Fitting a minibinder to a bacterial cupin domain

The site on this bacterial cupin type-2 domain-containing protein posed a problem of mixed chemistry. Its strands carried greasy alanine, valine and leucine side chains alongside lysine, arginine and histidine, while its loops added prolines, acidic groups and exposed backbone. A binder had to cover nonpolar surface without stranding polar groups away from water or a hydrogen-bonding partner.

The target sequence: MIGVVMETIELNALKKYSKEHPVKQLLHDSEHLRMALLCLEAGQEIVSHVAPSTVMMQVLEGEGEFTVGQEKKRGSEGSIFHCEPNVPHGIRALTRLSVLAVVAPRPE

The starting design, a helical minibinder of 72 residues: GEEEEIERILEEIRRILNSPNFYRLLRRLAEEAGGDLRRFAKAALKRAMAMEFEFPRKARRLKEVLREILSQ

In silico complex, binder last:
Amino acid sequence: MIGVVMETIELNALKKYSKEHPVKQLLHDSEHLRMALLCLEAGQEIVSHVAPSTVMMQVLEGEGEFTVGQEKKRGSEGSIFHCEPNVPHGIRALTRLSVLAVVAPRPE
Amino acid sequence: GEEEEIERILEEIRRILNSPNFYRLLRRLAEEAGGDLRRFAKAALKRAMAMEFEFPRKARRLKEVLREILSQ
């Protein structure tokens, strides 16, 4: 068995928060895509930035304000934000917030 | 003064990362900081942390430079 496939990821068991900064946990990392679990306490943010790849962000728990381009929109459990390459994107936690993030393809 | 130190840092970052877009972002942060070294370094560090998911290697190198500066 080559450890090339993680068949199941249990995100609720992986949630970890810090009062100092957002916590980012790498879930998967390949040339085709990278996945991470982002956990933010209320008031924490990942400031707007760009990447040359598609970014998807899905709220797993909590509420946040999501920036995509010039628009800001509130997201809650089940919300999915899709960001085209080179479009600014960011997150501000309104409550304790957990987000599944995917970037495809991997920029570096 | 602190403005000269910021210019030295920006030049070092330009050489290390070789990213014109990133350099332009950091220069804008320096202008917004008004020559305040600590404010610039904190703002730049925040941006490095924000892009860490997509650019872990660039973010690591940038954080190393900025944290060394803040430790002085």
């Amino acid at each position: 068995m080559i450890g090339v496939v993680m068949e199941t990821i249990e995100l609720n068991a992986l949630k970890k928060y810090s009062k100092e900064h957002p916590v980012k946990q790498l879930l998967h990392d390949s040339e085709h895509l990278r996945m991470a679990l982002l956990c933010l306490e209320a008031g924490q943010e990942i400031v707007s930035h760009v990447a040359p790849s598609t970014v998807m962000m899905q709220v797993l728990e909590g509420e946040g304000e999501f920036t995509v381009g010039q628009e800001k929109k509130r997201g809650s459990e089940g919300s999915i934000f899709h960001c085209e390459p080179n479009v600014p994107h960011g997150i501000r936690a309104l409550t304790r917030l957990s987000v599944l993030a995917v970037v495809a393809p991997r920029p570096e | 003064g602190e403005e000269e130190e910021i210019e030295r840092i920006l030049e070092e970052i330009r050489r290390i990362l070789n990213s014109p877009n990133f350099y332009r972002l950091l220069r804008r942060l320096a202008e917004e900081a008004g020559g305040d070294l600590r404010r610039f370094a904190k703002a730049a560090l925040k941006r490095a942390m924000a892009m860490e998911f997509e650019f872990p290697r660039k973010a690591r190198r940038l954080k190393e430079v900025l944290r060394e500066i803040l430790s002085q």

Every structure and effect described here was predicted by a structural model, and none was verified by measurement. At the outset, the binder met the target through its third helix, the following loop and the start of its fourth helix. Each mutant was built from the best design so far, the incumbent, and compared with it.

1. Arg47Phe+Phe55Asp edited the binder's third helix and the adjoining loop. Arg47 had rested on target Val47 and hydrogen-bonded to the Ser48 backbone, while Phe55 had covered target Ala51, Pro52, Pro107 and Glu108. For this binder, the pair was predicted to be about neutral, and the incumbent stayed. Phe47 kept only Val47, and Asp55 only the prolines. Binder Asn21 and Phe22 joined the interface, but contacts with target Glu45 and His21 disappeared, so gains and losses may have cancelled.

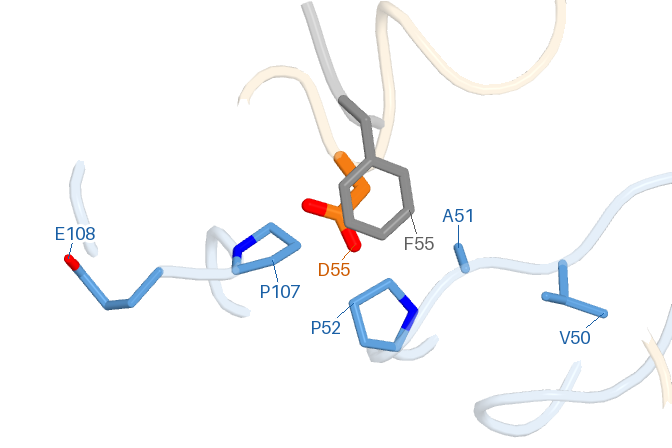
Phe55Asp beside target Ala51, Pro52, Pro107 and Glu108, with the old side chain in gray, the new one in orange and target residues in blue. In every panel, a dashed line is a polar contact in that particular model; only those that persist from model to model count as bonds in the text.

2. Phe53Asp+Phe55Tyr edited the same loop residue along with binder Phe53, which had lain across target strand residues Arg34 to Ala36 and Ala101 to Val103. The predicted change in binding was a large decrease. The mutant could not be placed reliably on the target. Putting a carboxylate on a largely nonpolar patch seemed the likelier cause, although neither edit was tested alone.

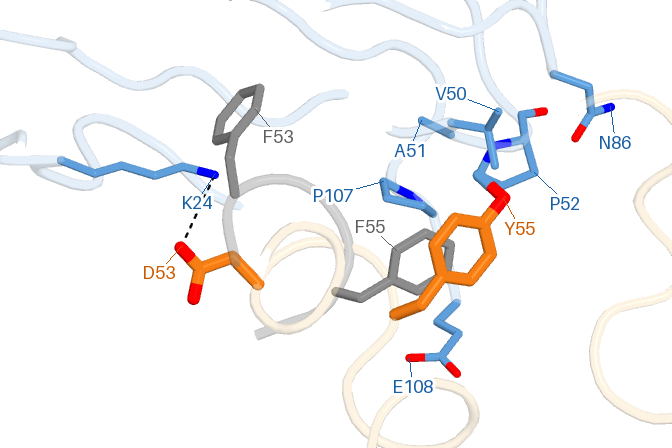
Phe53Asp+Phe55Tyr with target Lys24, Ala51, Pro52, Pro107 and Glu108.

3. Lys46Arg replaced a third-helix lysine that had leaned on target Val47 and formed a salt bridge with target Glu45. The mutant's modelled binding was on par with the incumbent's, and the edit was not kept. Arginine preserved the charge but only grazed those residues, suggesting that the salt bridge contributed little.

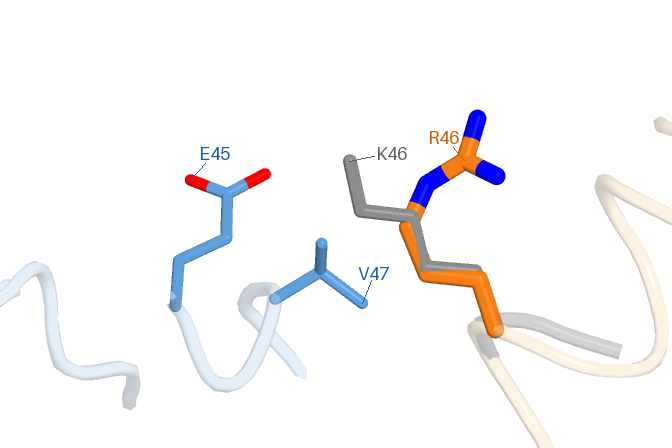
Lys46Arg next to target Glu45 and Val47.

4. Met49Lys+Glu54Asp also edited the third helix. Met49 had touched target His21 and made a backbone hydrogen bond to Lys24. Glu54 had hydrogen-bonded to target His49 and His89, made a backbone hydrogen bond to Arg34, and contacted Ala51 and Val103. In the model, the change seemed to hurt badly, and no dependable complex emerged. Aspartate is one methylene shorter than glutamate and may have fallen short of the histidines, though the new lysine could also have contributed.

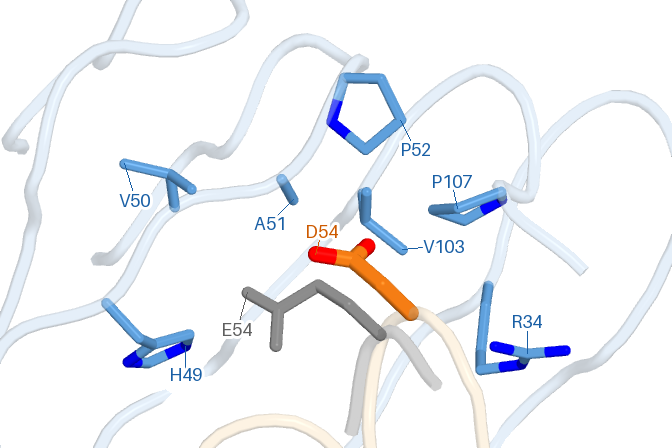
Glu54Asp, overlaid on the incumbent's pose, with target Arg34, His49, Ala51 and Val103.

5. Pro56Arg replaced the proline at the start of the binder's fourth helix, which had sat against target Arg34 and Glu108. Of the two designs, the incumbent was by far the better predicted binder. The mutant's position on the target was uncertain. Proline's rigid ring may have shaped the turn into the helix, and an arginine there could also have been repelled by target Arg34.

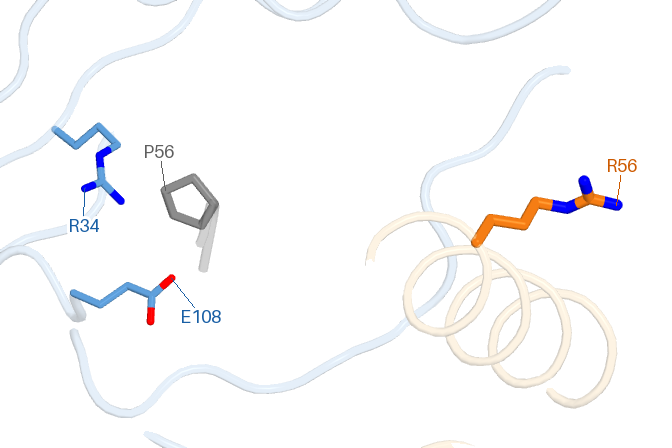
Pro56Arg, overlaid on the incumbent's pose, with target Arg34 and Glu108.

6. Arg47Ser+Phe55Thr put small polar side chains where the binder's arginine had met target Val47 and Ser48, and where its phenylalanine had met target Ala51, Pro52, Pro107 and Glu108. For this binder, the pair was predicted to help binding, and the mutant became the incumbent. Ser47 only brushed the target, while Thr55 kept the prolines and Glu108. On the binder's second helix, Asn21 gained a hydrogen bond to the target Asn86 backbone, and Phe22 reached target His49 and Val50. Contacts with target Glu45 and His21 were lost. The same shifts had brought no gain in mutant 1, so they did not explain the result alone.

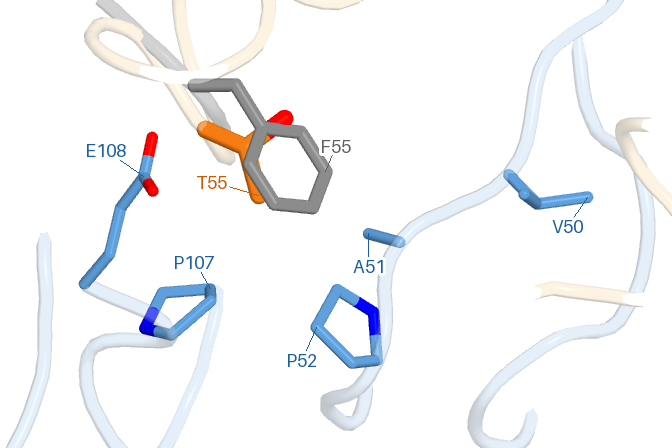
Phe55Thr among target Ala51, Pro52, Pro107 and Glu108.

7. Phe22Thr+Ala50Tyr shrank one binder side chain and enlarged another. Phe22 had touched target His49 and Val50. Ala50, in the third helix, had nestled against target Ile46, Val47 and His49, with a backbone hydrogen bond to that histidine. The computed change in binding was a steep drop, with no trustworthy bound arrangement. Lost aromatic contact, crowding by the tyrosine or both could have been responsible.

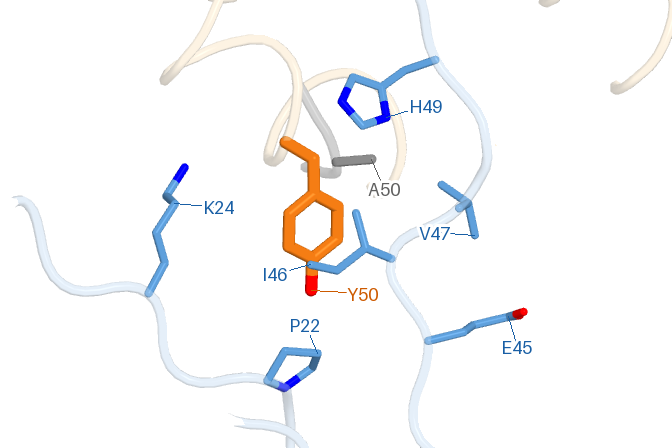
Ala50Tyr with target Lys24, Glu45, Ile46, Val47 and His49.

8. Ala50Tyr came next on its own, replacing the methyl group beside target Ile46, Val47 and His49. This mutant's predicted binding was far weaker than the incumbent's, and its placement was again unresolved. The tyrosine was therefore enough to do the damage, probably because the helix ran too close to the target to admit a ring.

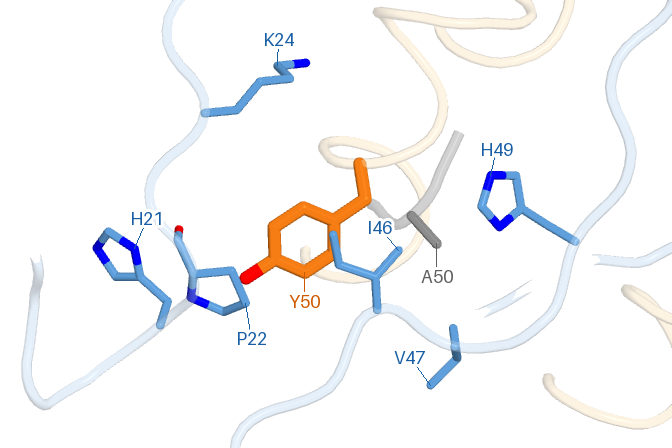
Ala50Tyr with target His21, Pro22, Ile46, Val47 and His49.

9. Lys46Ser+Ser47Asn edited neighbors on the binder's third helix. Lys46 had rested on target Val47, and Ser47 had skimmed target Val47, Ser48 and His49. The change seemed to hurt predicted binding severely, and the model could not settle on a complex. The modest original contacts did not explain so large a loss. Serine and asparagine are both poor helix formers, so a less stable helix was one possibility.

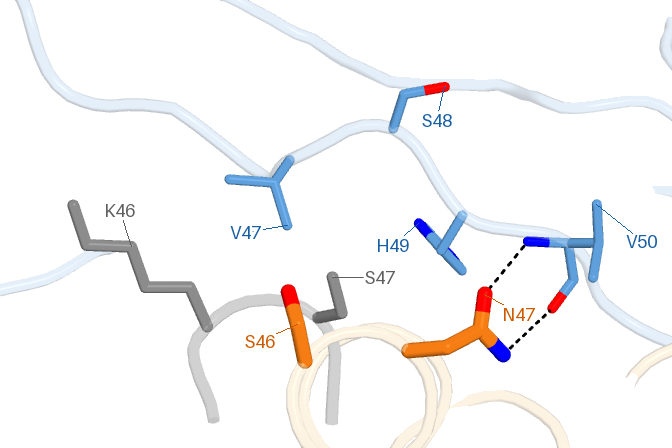
Lys46Ser+Ser47Asn alongside target Val47, Ser48, His49 and Val50.

10. Asn21Asp+Glu54Ile altered the binder's hydrogen-bonding groups. Asn21 had bonded to the backbone of target Asn86, and Glu54 to target His49 and His89. Between mutant and incumbent, the prediction favored the incumbent by a wide margin. No reliable contacts could be assigned. Isoleucine's side chain cannot hydrogen-bond, and aspartate lacks asparagine's amide donor, so either edit might have broken a polar anchor.

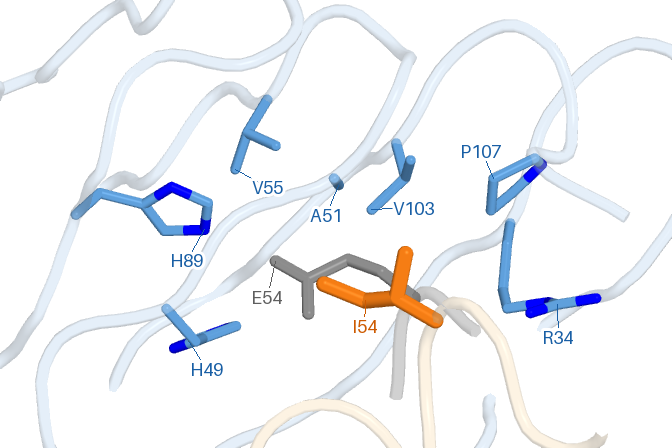
Glu54Ile with target Arg34, His49, His89 and Val103.

11. Lys46Arg+Lys58Arg preserved charge at both binder positions. Lys46 had touched target Val47, while Lys58, in the fourth helix, had held target Glu108 through a salt bridge and a backbone hydrogen bond. For this binder, the pair was computed to be roughly neutral, and it was not carried forward. Arg58 reproduced the lysine's interactions, and Arg46 regained the salt bridge to target Glu45, which again appeared to be worth little.

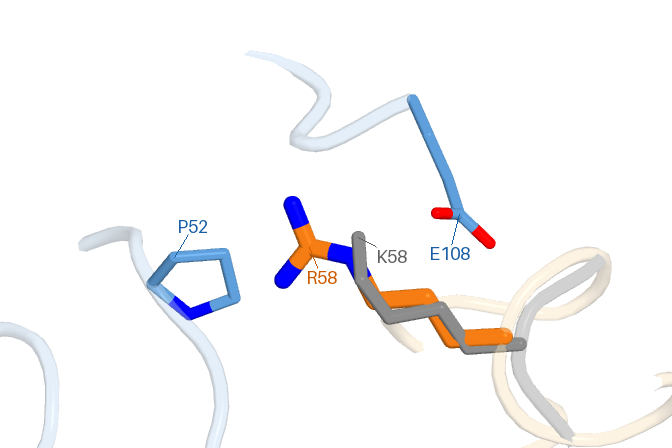
Lys58Arg near target Pro52 and Glu108.

12. Ser47Arg restored the binder's original arginine where serine had made only glancing contact with target Val47, Ser48 and His49. The predicted change in binding was an increase, making this the new incumbent. Arg47 again lay on target Val47 and hydrogen-bonded to the Ser48 backbone. Its longer reach apparently outweighed the loss of binder Lys46's contact and Lys58's salt bridge. The design now differed from the start only by Phe55Thr, which isolated that edit as a predicted gain.

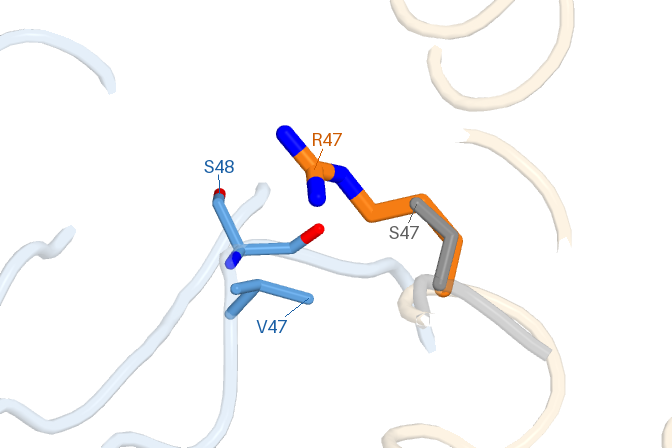
Ser47Arg beside target Val47 and Ser48.

13. Lys42Arg+Phe53Trp made two third-helix edits. Lys42 had no lasting contact with the target, whereas Phe53 had covered the strand patch around target Ala36 and Val103. The mutant's modelled binding was stronger than the incumbent's, and both edits were carried forward. Trp53 touched target Arg34, Ala36 and Ala101 to Val103, but lost Met35 and the backbone hydrogen bond to Arg34. Binder Asn21 reached target Pro88, and binder Lys58 recovered its salt bridge. Since Arg42 also made no steady contact, fuller coverage by the larger ring was the likelier explanation, though an unproven one.

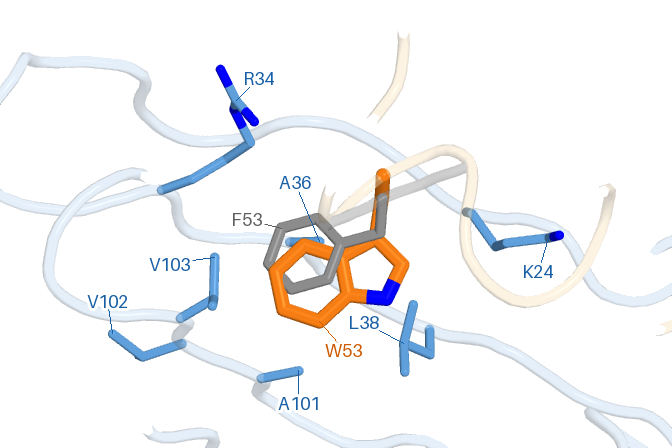
Phe53Trp with target Arg34, Ala36, Leu38 and Ala101 to Val103.

14. Ser19Ala removed a hydroxyl from a binder loop residue that had lightly touched target Val50 and Asn86. The change seemed to hurt binding in the model. Ala19 made no steady contact, binder Asn21 lost target Pro88, and binder Lys58 lost its salt bridge, although binder Phe22 regained target His49. The serine may have helped position the loop and the second helix beyond it.

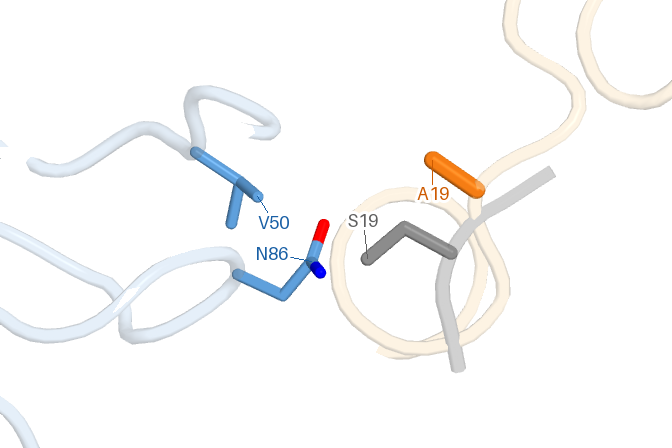
Ser19Ala near target Val50 and Asn86.

15. Met49Arg+Trp53Phe replaced the binder methionine that had made a backbone hydrogen bond to target Lys24, and returned the smaller ring to the target's strand patch. Of the two designs, the incumbent was the better predicted binder. Arg49 kept the backbone bond, and Phe53 touched all of tryptophan's partners plus target Met35, so lost partners did not explain the decline. The result fitted a preference for the larger ring, but a cost from the arginine could not be excluded.

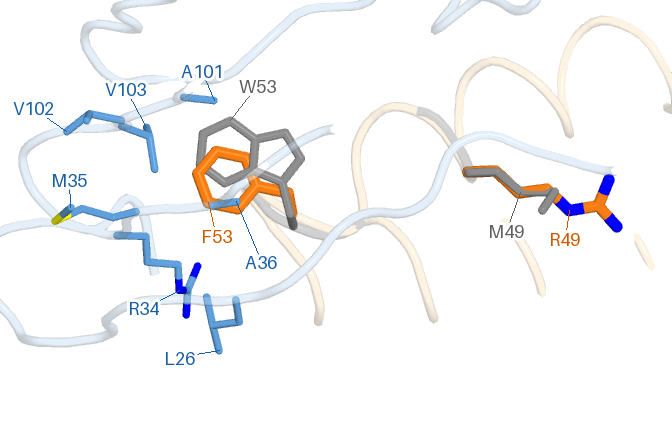
Met49Arg+Trp53Phe with target Leu26, Arg34 to Ala36 and Ala101 to Val103.

16. Leu17Trp+Phe22Asn edited binder residues near target Val50, which Leu17 had grazed from a loop and Phe22 had pressed against from the second helix. For this binder, the pair was predicted to hinder binding greatly. Trp17 found no stable partner, while Asn22 stayed on Val50. Binder Asn21 lost target Pro88, and binder Trp53 traded target Arg34 for Val55. New contacts with target Val47 and Lys24 did not compensate. A polar amide was probably a poor match for valine, and the bulky tryptophan may have disturbed the loop.

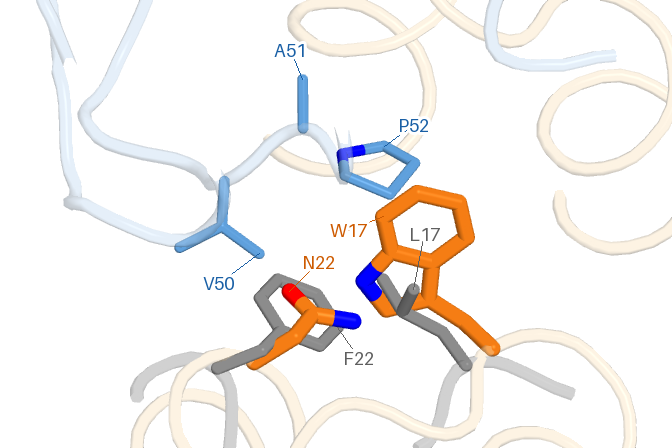
Leu17Trp+Phe22Asn with target Val50, Ala51 and Pro52.

17. Ser19Ala+Trp53Tyr repeated the loop edit near target Val50 and Asn86, and replaced the ring that had spanned target Arg34, Ala36 and Ala101 to Val103. The computed change in binding was a large decrease. The losses at binder positions 19, 21 and 58 recurred. Tyr53 kept target Ala36 and Ala101 and added Leu38, but left Arg34, Val102 and Val103. Because Ser19Ala alone had cost less, tyrosine probably added to the harm, perhaps because its hydroxyl suited the nonpolar surface poorly.

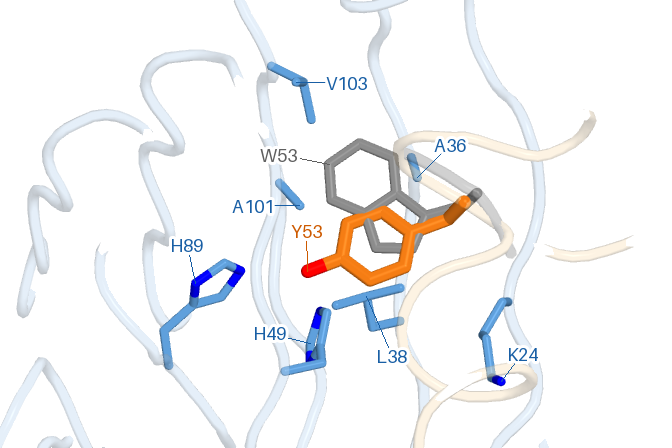
Trp53Tyr with target Ala36, Leu38, Ala101 and Val103.

18. Glu54Tyr+Lys58Tyr replaced the binder glutamate that had bonded to target His49 and His89, and the lysine paired with target Glu108. The mutant's predicted binding was far weaker than the incumbent's. Tyr54 still hydrogen-bonded to target His89 and Arg34 but no longer to His49, and Tyr58 scarcely reached Glu108. Binder Ala50 lost its contact with target Val47 and its backbone bond to His49, while binder Trp53 lost target Val102. Both the missing charges and the added bulk may have mattered.

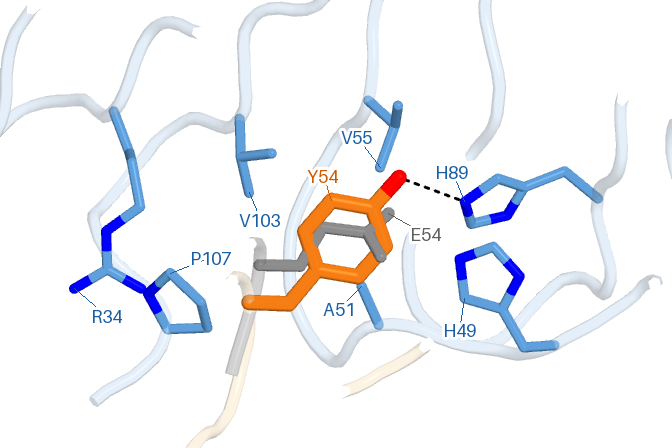
Glu54Tyr with target Arg34, His49, His89 and Val103.

The best design overall was mutant 13, which carried Lys42Arg+Phe53Trp+Phe55Thr relative to the start. It was predicted to bind far better than the starting design, with a confidently modelled interface.

Its sequence: GEEEEIERILEEIRRILNSPNFYRLLRRLAEEAGGDLRRFARAALKRAMAMEWETPRKARRLKEVLREILSQ

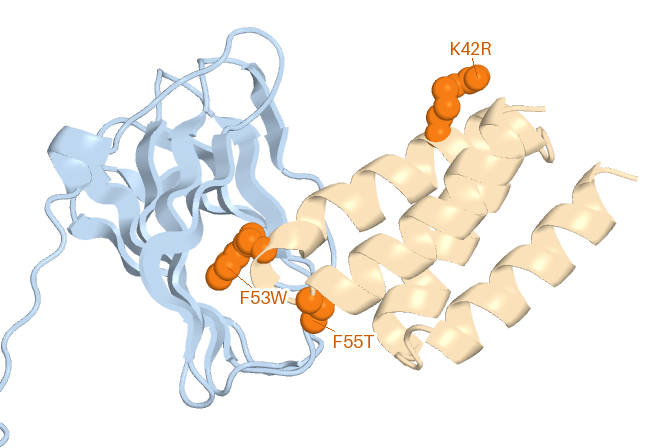
The whole final complex, with the target in pale blue, the binder in pale orange and the side chains that differ from the start as orange spheres.

The predictions favored an interface centered on the end of the binder's third helix. Position 53 did best with a large, mostly nonpolar ring over the target's strands, with tryptophan apparently ahead of phenylalanine. Position 54 did best as a glutamate reaching target His49 and His89, although its replacements always came with another edit. Around that core, the favored binder residues were a small alanine at 50, an arginine at 47 reaching the target Ser48 backbone, a compact threonine at 55 against the target's prolines, and a proline at 56.

At the edges, the predictions favored keeping binder Ser19 and Asn21 near target Asn86, binder Phe22 on target Val50, and a positive side chain at binder position 58 facing target Glu108. A salt bridge to target Glu45 brought no evident benefit. The clearest things to avoid in the binder were a bulky ring at 50, arginine at 56 and alanine at 19. Paired edits also argued against aspartate or tyrosine at 53, a shorter or uncharged side chain at 54, small polar residues at 22, and weak helix formers at both 46 and 47.